# Side-chain preferences at a nanobody interface with an ABM domain-containing protein

The target is an ABM domain-containing protein from Chloroflexota.

Target sequence: MYSRVISVYAKPGRLEDVKQLIEKSIMPAARRYAGFHYWCQMSSPETNKMMSITLWGNESDMNAFGNKELAQIMTQLQLLIEVDTLAMETFHVDLAADAIPAMIVDQISDAILVSA

Starting nanobody, numbered sequentially along its chain: QVQLVESGGGLVQAEGSLRLSCLVSGDISLFLVVGWYRQAPGKQREFVARIIGNTIINYADSVRGRFTISKDNSKKTLYLQMGSLQPEDTAVYYCRLVGQGAYWGQGTQVTVSS

Backbone model:
């Protein structure tokens, strides 16, 4: 499993615009790739630094997404970010863990309440 | 690991031209942002020109109309054609690639004499 980590600073006052563009335009595009697993989008409001972590089951889909979808969204995104601060890194994912899913916890809680 | 090697720098008279090249050890078409930066003595490194997503081209205001960025994917080379050179263009020029990682070249010196 592969991870691509992207960091960039939003232009002053444009942090929410970048978040909206990512949520509405490019996150849905990622879901069309069979290798796509996860997207965590983060920001520091104090500095306007943004970071995204994406997880991919294969390198081919990760690269295809970058070459097509990231390239296409840059038409709009380059007006909202400080492009000189853009950085990308790729990692092999060695270890990952999930929290206990909320749905399972809710089912356990419901069972306890009924028996009580 | 991607390696970048700049070439084409040198000494040139004002109003002259140079073409810088940046040879890339990998597939240059896979990089989201490719570009040129420069650093004059005693100054911070500054943006010169870039290609974003293989289609969008940006120039610093100070070089717009005089410099042209281009790339040739088959030759794995990024170019900077510099025309109407002035003494203020004197700097070390660096190529930078962002995609699958972020990489800098070692730089090539451009010196413009009056």
């Amino acid at each position: 499993m592969y991870s691509r980590v992207i960091s960039v600073y939003a232009k002053p006052g444009r942090l929410e615009d970048v978040k909206q563009l990512i949520e509405k335009s490019i996150m849905p595009a990622a879901r069309r790739y069979a290798g796509f697993h996860y997207w965590c989008q983060m920001s520091s409001p104090e500095t306007n630094k943004m970071m995204s972590i994406t997880l991919w089951g294969n390198e081919s889909d990760m690269n295809a997404f970058g070459n097509k979808e990231l390239a296409q969204i840059m038409t709009q995104l380059q007006l909202l970010i400080e492009v000189d601060t853009l950085a990308m890194e790729t990692f092999h994912v060695d270890l990952a863990a999930d929290a206990i899913p909320a749905m399972i916890v809710d089912q356990i809680s419901d069972a306890i309440l009924v028996s009580a | 690991q991607v390696q970048l090697v700049e070439s084409g720098g040198g000494l040139v008279q004002a109003e002259g031209s140079l073409r810088l090249s940046c040879l890339v050890s990998g597939d240059i078409s896979l990089f989201l942002v490719v570009g040129w930066y420069r650093q004059a003595p005693g100054k911070q490194r500054e943006f010169v020109a870039r290609i974003i997503g293989n289609t969008i081209i940006n120039y610093a205001d100070s070089v717009r109309g005089r410099f042209t960025i281009s790339k040739d994917n088959s030759k794995k080379t990024l170019y900077l054609q510099m025309g109407s050179l002035q003494p203020e263009d004197t700097a070390v020029y660096y190529c930078r690639l962002v995609g699958q990682g972020a990489y800098w070249g070692q730089g090539t010196q451009v010196t413009v004499s009056s």

All structures and changes in binding described here are computed predictions, not measurements.

## The binder's loops at target Asn67 to Met88

The first step applies Leu30Val and Ala102Val to the starting design, the initial reference, and the predicted effect is neutral for binding. In CDR1, Val30 rests against target Asn67, which leucine only grazed. In CDR3, Val102 exchanges alanine's faint touch on target Met88 for packing against Ala87. The closer contacts bring no evident benefit, and neither edit is kept.

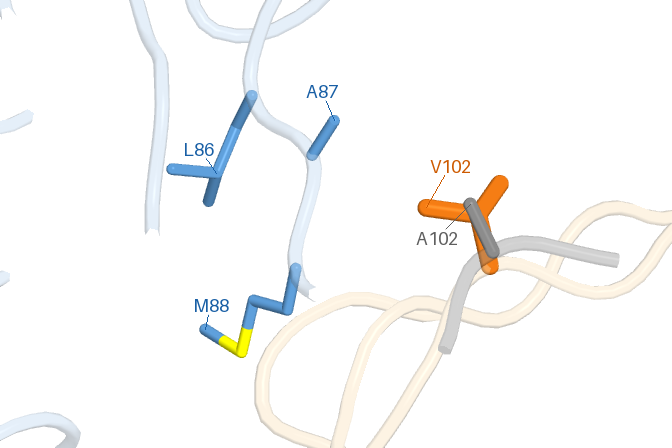
Ala102Val beside target Leu86, Ala87 and Met88, with the old side chain in gray, the new one in orange and target residues in blue. These views use one predicted model apiece and draw its polar contacts as dashes; the text goes by what most predictions agree on, which may be fewer bonds.

Ile52Lys with Ile56His can be thought of as a large downgrade to predicted binding. In the reference, these CDR2 isoleucines cover a mostly nonpolar helical surface, Ile52 against target Met74 and Val83, and Ile56 against Met74 and Thr75. The variant cannot be placed reliably on the target, plausibly because charged or polar groups are costly to bury there.

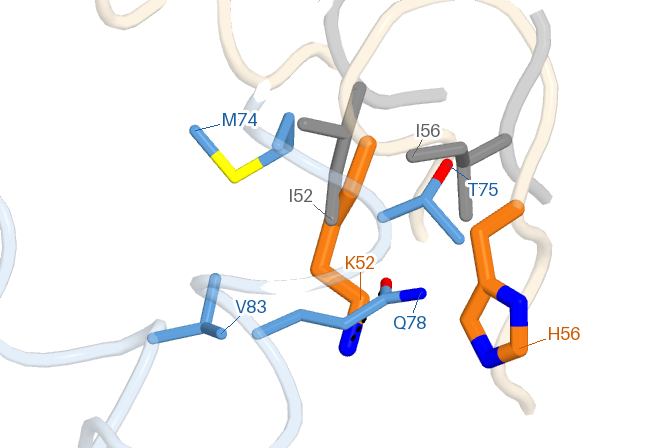
Ile52Lys and Ile56His with target Met74, Thr75, Gln78 and Val83.

If the binder takes on Leu30Tyr and Arg96Tyr, its engagement with the target is expected to be impaired. Tyr30 skims target Asn67 much as leucine did. Tyr96, in CDR3, loses arginine's hydrogen bond to the backbone of target Leu86 and finds no lasting partner, which makes that edit the likelier cause.

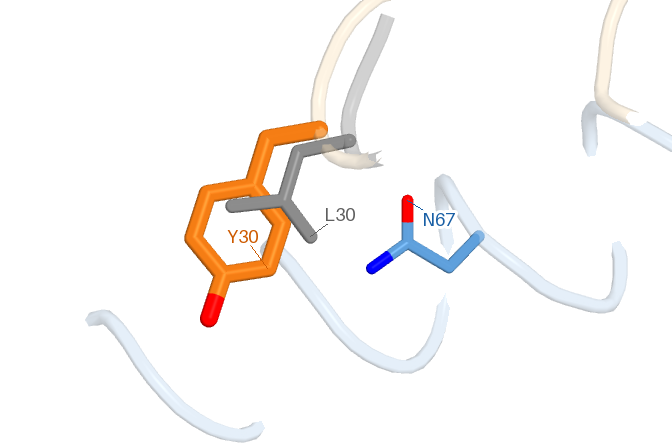
Leu30Tyr next to target Asn67.

For Leu32Tyr with Arg50Ile, the computed effect is strongly unfavorable for binding. Leu32 of CDR1 normally nestles among target Leu70, Ala71, Met74 and Met88, while Arg50 of CDR2 lies against target Val83 and forms a salt bridge with Asp84. No dependable binding geometry emerges for the variant. Tyrosine may crowd the nonpolar cluster, and isoleucine cannot supply the missing charge.

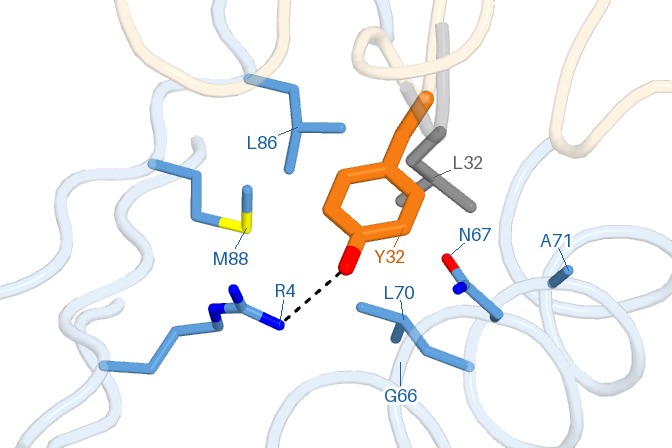
Leu32Tyr among target residues including Leu70, Ala71 and Met88.

The pair Leu32Ile and Arg96Gly amounts to a large downgrade in modelled binding, and the arrangement of the complex becomes uncertain. Isoleucine stays hydrophobic but branches closer to the backbone, which may alter the fit around target Leu70 and Met74. Glycine removes the side chain that reached target Leu86 and may also loosen the base of CDR3.

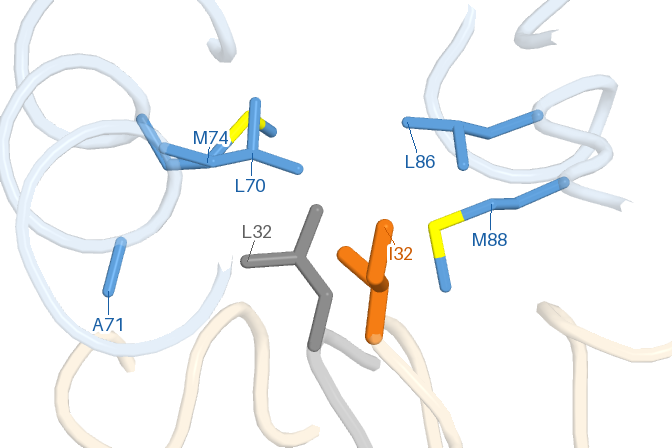
Leu32Ile with target Leu70, Ala71, Met74, Leu86 and Met88.

With Leu30Met and Leu32Tyr, the binder's engagement is predicted to weaken. Met30 leans on target Asn67, and Tyr32 keeps Leu70, Ala71 and Met74 but exchanges Met88 for Gly66. Elsewhere, new packing on target Gln78 and Asn63 comes with losses: binder Ile56 leaves Met74, Val98 leaves Ala87, and Gly101 gives up its backbone hydrogen bond to Met88. The larger ring may be shifting the whole binder.

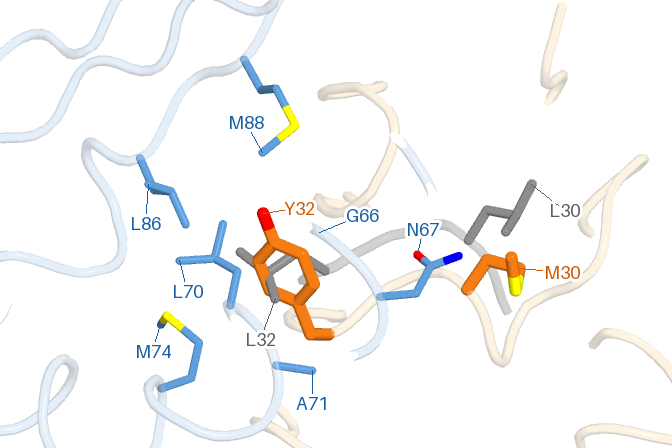
Leu32Tyr and Leu30Met with nearby target residues, including Gly66, Asn67, Leu70 and Met88.

The next step combines Arg50Leu and Gly99Gln, with a strongly unfavorable effect on predicted binding and no trustworthy placement of the binder. Leucine cannot reproduce the salt bridge to target Asp84. Gly99 only brushes target Met88, but a side chain there could restrict the shape of CDR3, so either edit may be responsible.

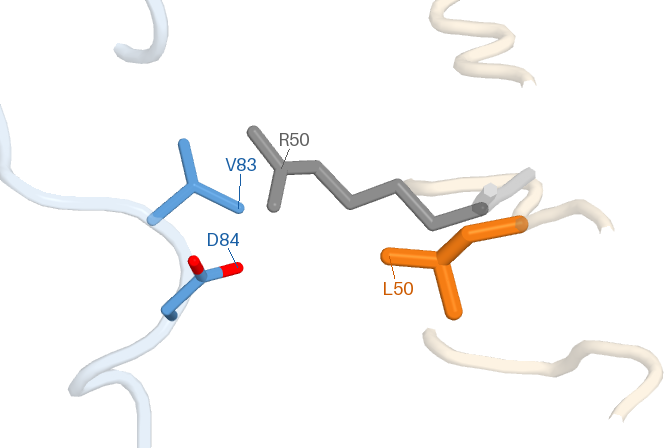
Arg50Leu beside target Val83 and Asp84.

## CDR3 and the target strand around Thr90

Think of Leu30Val with Gln100Asp as an upgrade to predicted binding. Gln100 makes only glancing contact with target Arg4, Asn63, Met88 and Thr90, whereas the shorter Asp100 settles against Thr90 and hydrogen-bonds to its backbone and side chain. Val30 remains marginal at target Asn67, so the aspartate is the more plausible source of the gain, although it is not tested alone. Binder Arg96 loses its bond to target Leu86, and Val98 its packing on Leu86 and Ala87. Both edits pass into the new reference.

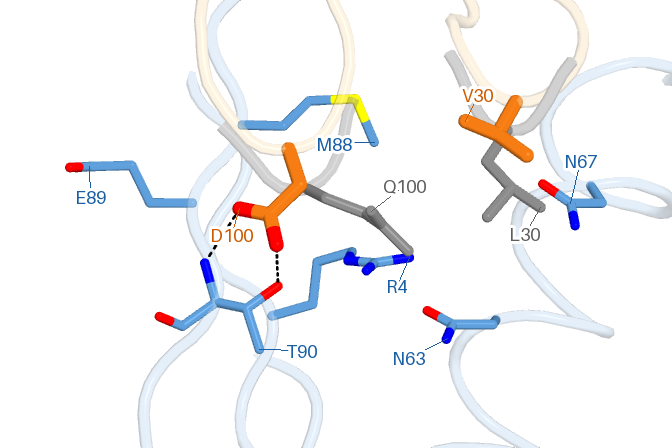
Gln100Asp and Leu30Val with target Arg4, Asn63, Asn67 and Met88 to Thr90.

If this reference takes on Val98Asn and Gly101Tyr, its engagement is expected to be severely impaired. Asn98 gains a hydrogen bond to the backbone of target Leu86, but Tyr101 loses glycine's backbone pairing with Met88, which passes to binder Gly99 and Asp100. Asp100 also leaves the backbone of target Thr90 and approaches the like-charged Glu89. The loop appears to have slipped along the strand.

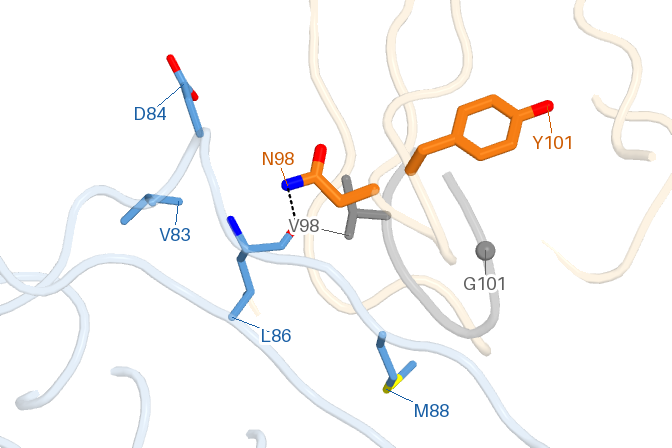
Val98Asn and Gly101Tyr with target Val83, Asp84, Leu86 and Met88.

For Val98Leu with Asp100Tyr, the modelled effect is strongly unfavorable for binding. Leu98, though larger than valine, only grazes target Val83 and Leu86. Tyr100 hydrogen-bonds to target Arg4 and Asn63, pairs with the Met88 backbone and lies against Arg4 and Thr90. Aspartate's hydrogen bonds to Thr90 are gone, however, and the new contacts apparently cannot replace them.

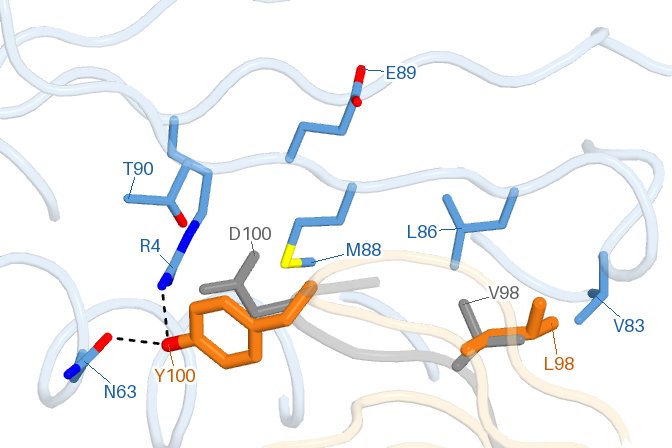
Asp100Tyr and Val98Leu with target residues including Arg4, Asn63, Leu86 and Thr90.

Leu32Met with Gly99Phe represents a large downgrade to computed binding and yields no well-defined complex. Flexible methionine may fill the space between target Leu70, Met74 and Met88 less snugly than leucine, while phenylalanine puts a bulky ring where glycine just reached Met88.

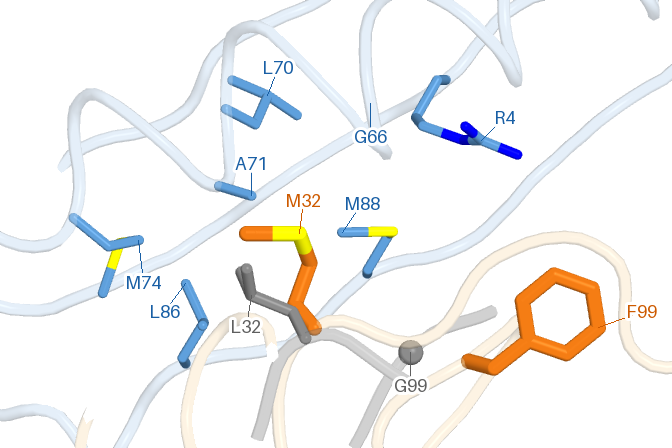
Leu32Met and Gly99Phe with target residues including Leu70, Met74 and Met88.

Should the binder acquire Arg50Tyr and Asp100Glu, its engagement is predicted to fall sharply. Its position is too uncertain for new contacts to be read. Tyrosine removes the charge that complemented target Asp84, and glutamate, though still acidic, may be too long to preserve the bonds to target Thr90.

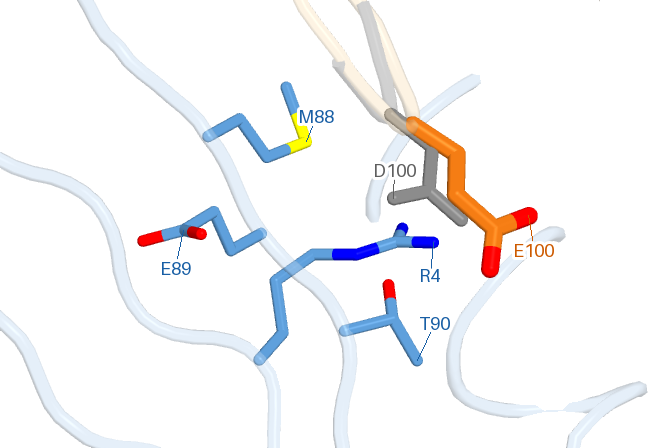
Asp100Glu beside target Arg4, Met88, Glu89 and Thr90.

Combining Asn58Thr and Asp100His has a strongly unfavorable effect on predicted binding. In CDR2, Thr58 loses asparagine's slight contact with target Gln78. His100 abandons target Thr90 to hydrogen-bond with Arg4, Asn63 and Asn67. Binder Val30 and Val98 gain packing, while Ile56 loses target Met74. As with tyrosine, other polar partners seem a poor substitute for Thr90.

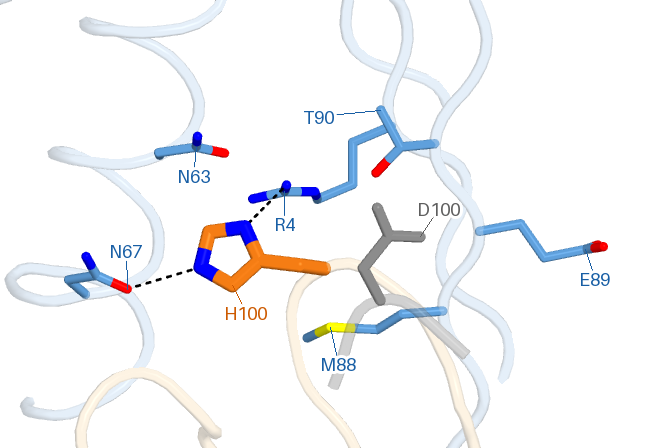
Asp100His with target Arg4, Asn63, Asn67 and Met88 to Thr90.

Leu32Trp with Asp100Ser can be regarded as a large downgrade to modelled binding. Trp32 retains target Leu70 and Met88 but trades Ala71 and Met74 for Gly66 and Leu86, and Ser100 holds target Thr90 only through its own backbone. Binder Ile52 and Ile56 lose target Val83 and Gln78 respectively, and Gly101 loses its bond to Met88, suggesting displacement across the interface.

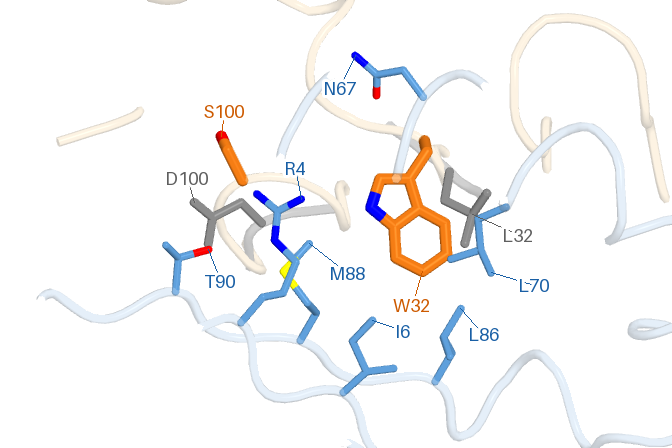
Leu32Trp and Asp100Ser with target residues including Leu70, Leu86, Met88 and Thr90.

## CDR2 on the helical face, and the adjoining strand

If the binder takes on Gly53Ser and Ala102Val, its engagement is expected to be enhanced. Where glycine scarcely reached target Ala71, Ser53 sits against it and hydrogen-bonds to its backbone. Val102 meets target Ala87, whereas alanine had no stable partner. Binder Val98 regains target Leu86, and Leu32 releases Ala71. Val102 was part of the neutral first step, which hints that serine matters more, although the background differs. Both edits join the reference.

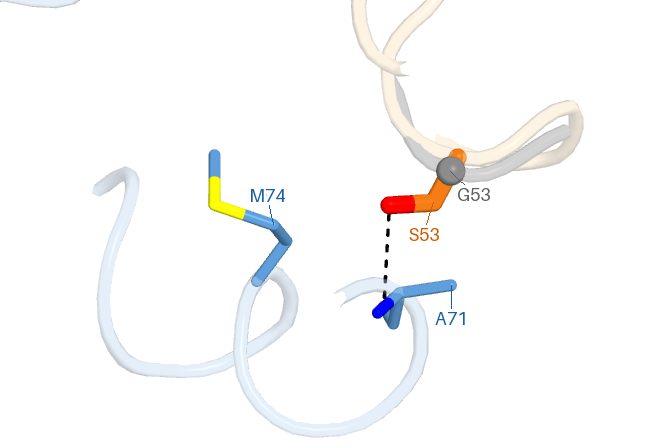
Gly53Ser beside target Ala71 and Met74.

For Ile52Arg with Gly101Gln, the computed effect is strongly unfavorable for binding, and no reliable complex results. Arginine brings a charge to where isoleucine covered target Met74, Gln78 and Val83. Glutamine may disturb the conformation that lets Gly101 pair with the backbone of target Met88.

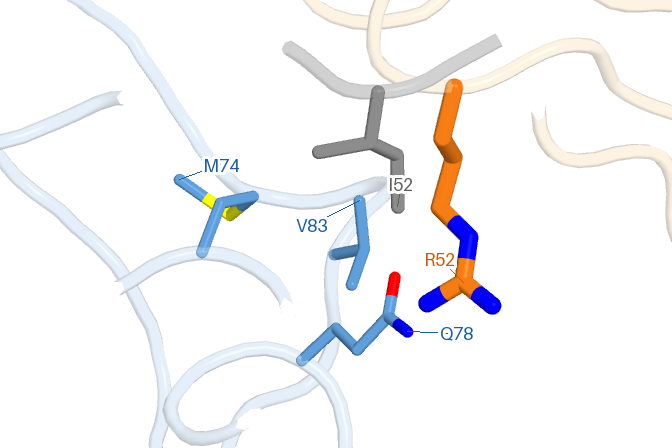
Ile52Arg with target Met74, Gln78 and Val83.

Think of Ser53Met with Asn58Thr as a large downgrade to predicted binding, one that leaves the binder's placement unresolved. Methionine lacks serine's hydroxyl and may be too large to lie against target Ala71. Asn58 has only a light touch on target Gln78, but a contribution from its replacement cannot be excluded.

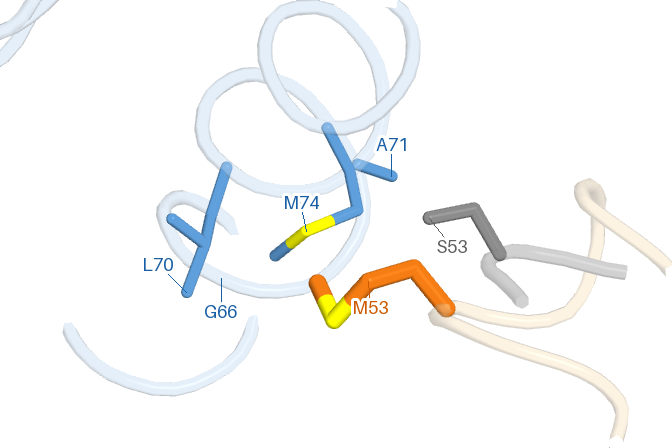
Ser53Met with target Gly66, Leu70, Ala71 and Met74.

With Ile56Met and Asn58Ile, engagement is expected to be greatly impaired. Ile56 rests on target Thr75 and Gln78 in the reference, with Asn58 at the edge of Gln78, whereas the variant has no credible bound geometry. A branched residue at 56 and a polar one at 58 may suit this rim, but the contacts do not explain so large a loss.

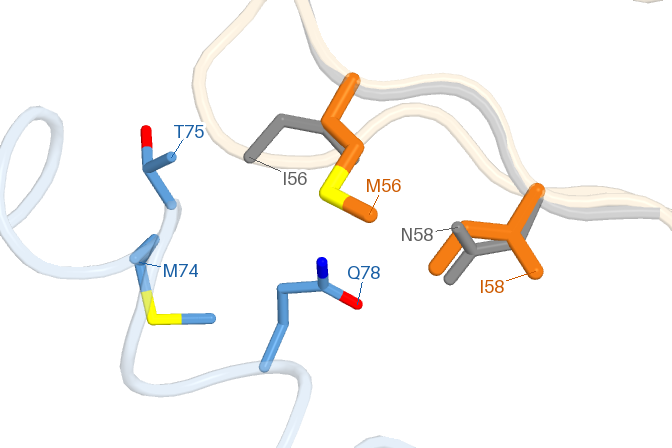
Ile56Met and Asn58Ile, laid onto the reference's pose, with target Met74, Thr75 and Gln78.

For Asp100Ser with Gly101Lys, the predicted effect is strongly unfavorable for binding. Ser100 keeps only a bond from its backbone to target Thr90, and Lys101 merely brushes Met88, with which glycine paired. Packing on Met88 passes from binder Leu32 to Val98. The loop's hold on the strand probably suffers at both edited positions.

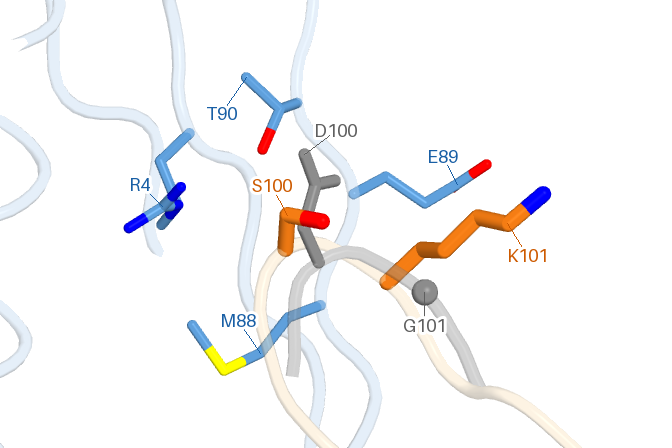
Asp100Ser and Gly101Lys with target Arg4, Met88, Glu89 and Thr90.

## The interface as a whole

The best design carries Leu30Val, Gly53Ser, Gln100Asp and Ala102Val. Its interface is confidently modelled, and its predicted binding is far better than that of the starting nanobody.

Final sequence: QVQLVESGGGLVQAEGSLRLSCLVSGDISVFLVVGWYRQAPGKQREFVARIISNTIINYADSVRGRFTISKDNSKKTLYLQMGSLQPEDTAVYYCRLVGDGVYWGQGTQVTVSS

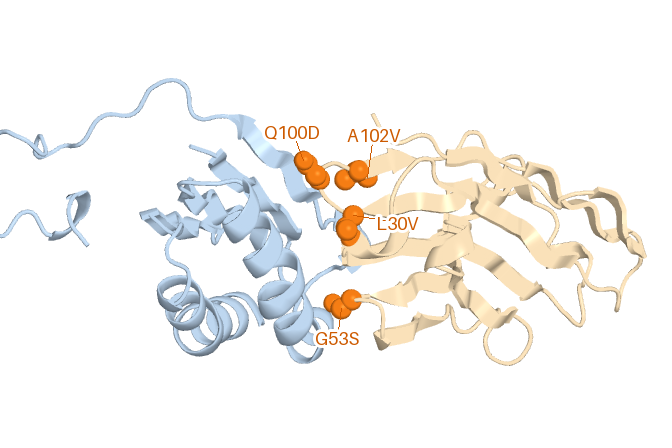
The final complex, with the target in pale blue, the binder in pale orange and side chains that differ from the start as orange spheres.

Because every step pairs edits, preferences at single positions remain inferences. On the helical face, the predictions favor branched aliphatic side chains: binder Leu32 against target Leu70, Met74 and the neighboring Met88, Val33 and Ile52 around Val83, and Ile56 on Thr75 and Gln78. They also favor a small hydrogen-bonding residue, serine, at binder position 53 beside target Ala71. Target Asp84 is held by a salt bridge from binder Arg50, a hydrogen bond from framework Tyr37 and a bond to its backbone from Arg96.

Along the strand, the predictions favor a short carboxylate at binder position 100 for target Thr90 and glycine at 101 for backbone pairing with Met88, with valines at 98 and 102 covering Leu86 and Ala87. Binder position 30 appears peripheral. The predictions argue against replacing Leu32, even conservatively, putting charge at 52, removing arginine at 50 or 96, and adding bulk at 53 beyond serine or at Gly99 and Gly101. They likewise disfavor trading the hydrogen bonds between Asp100 and target Thr90 for a wider spread of polar contacts.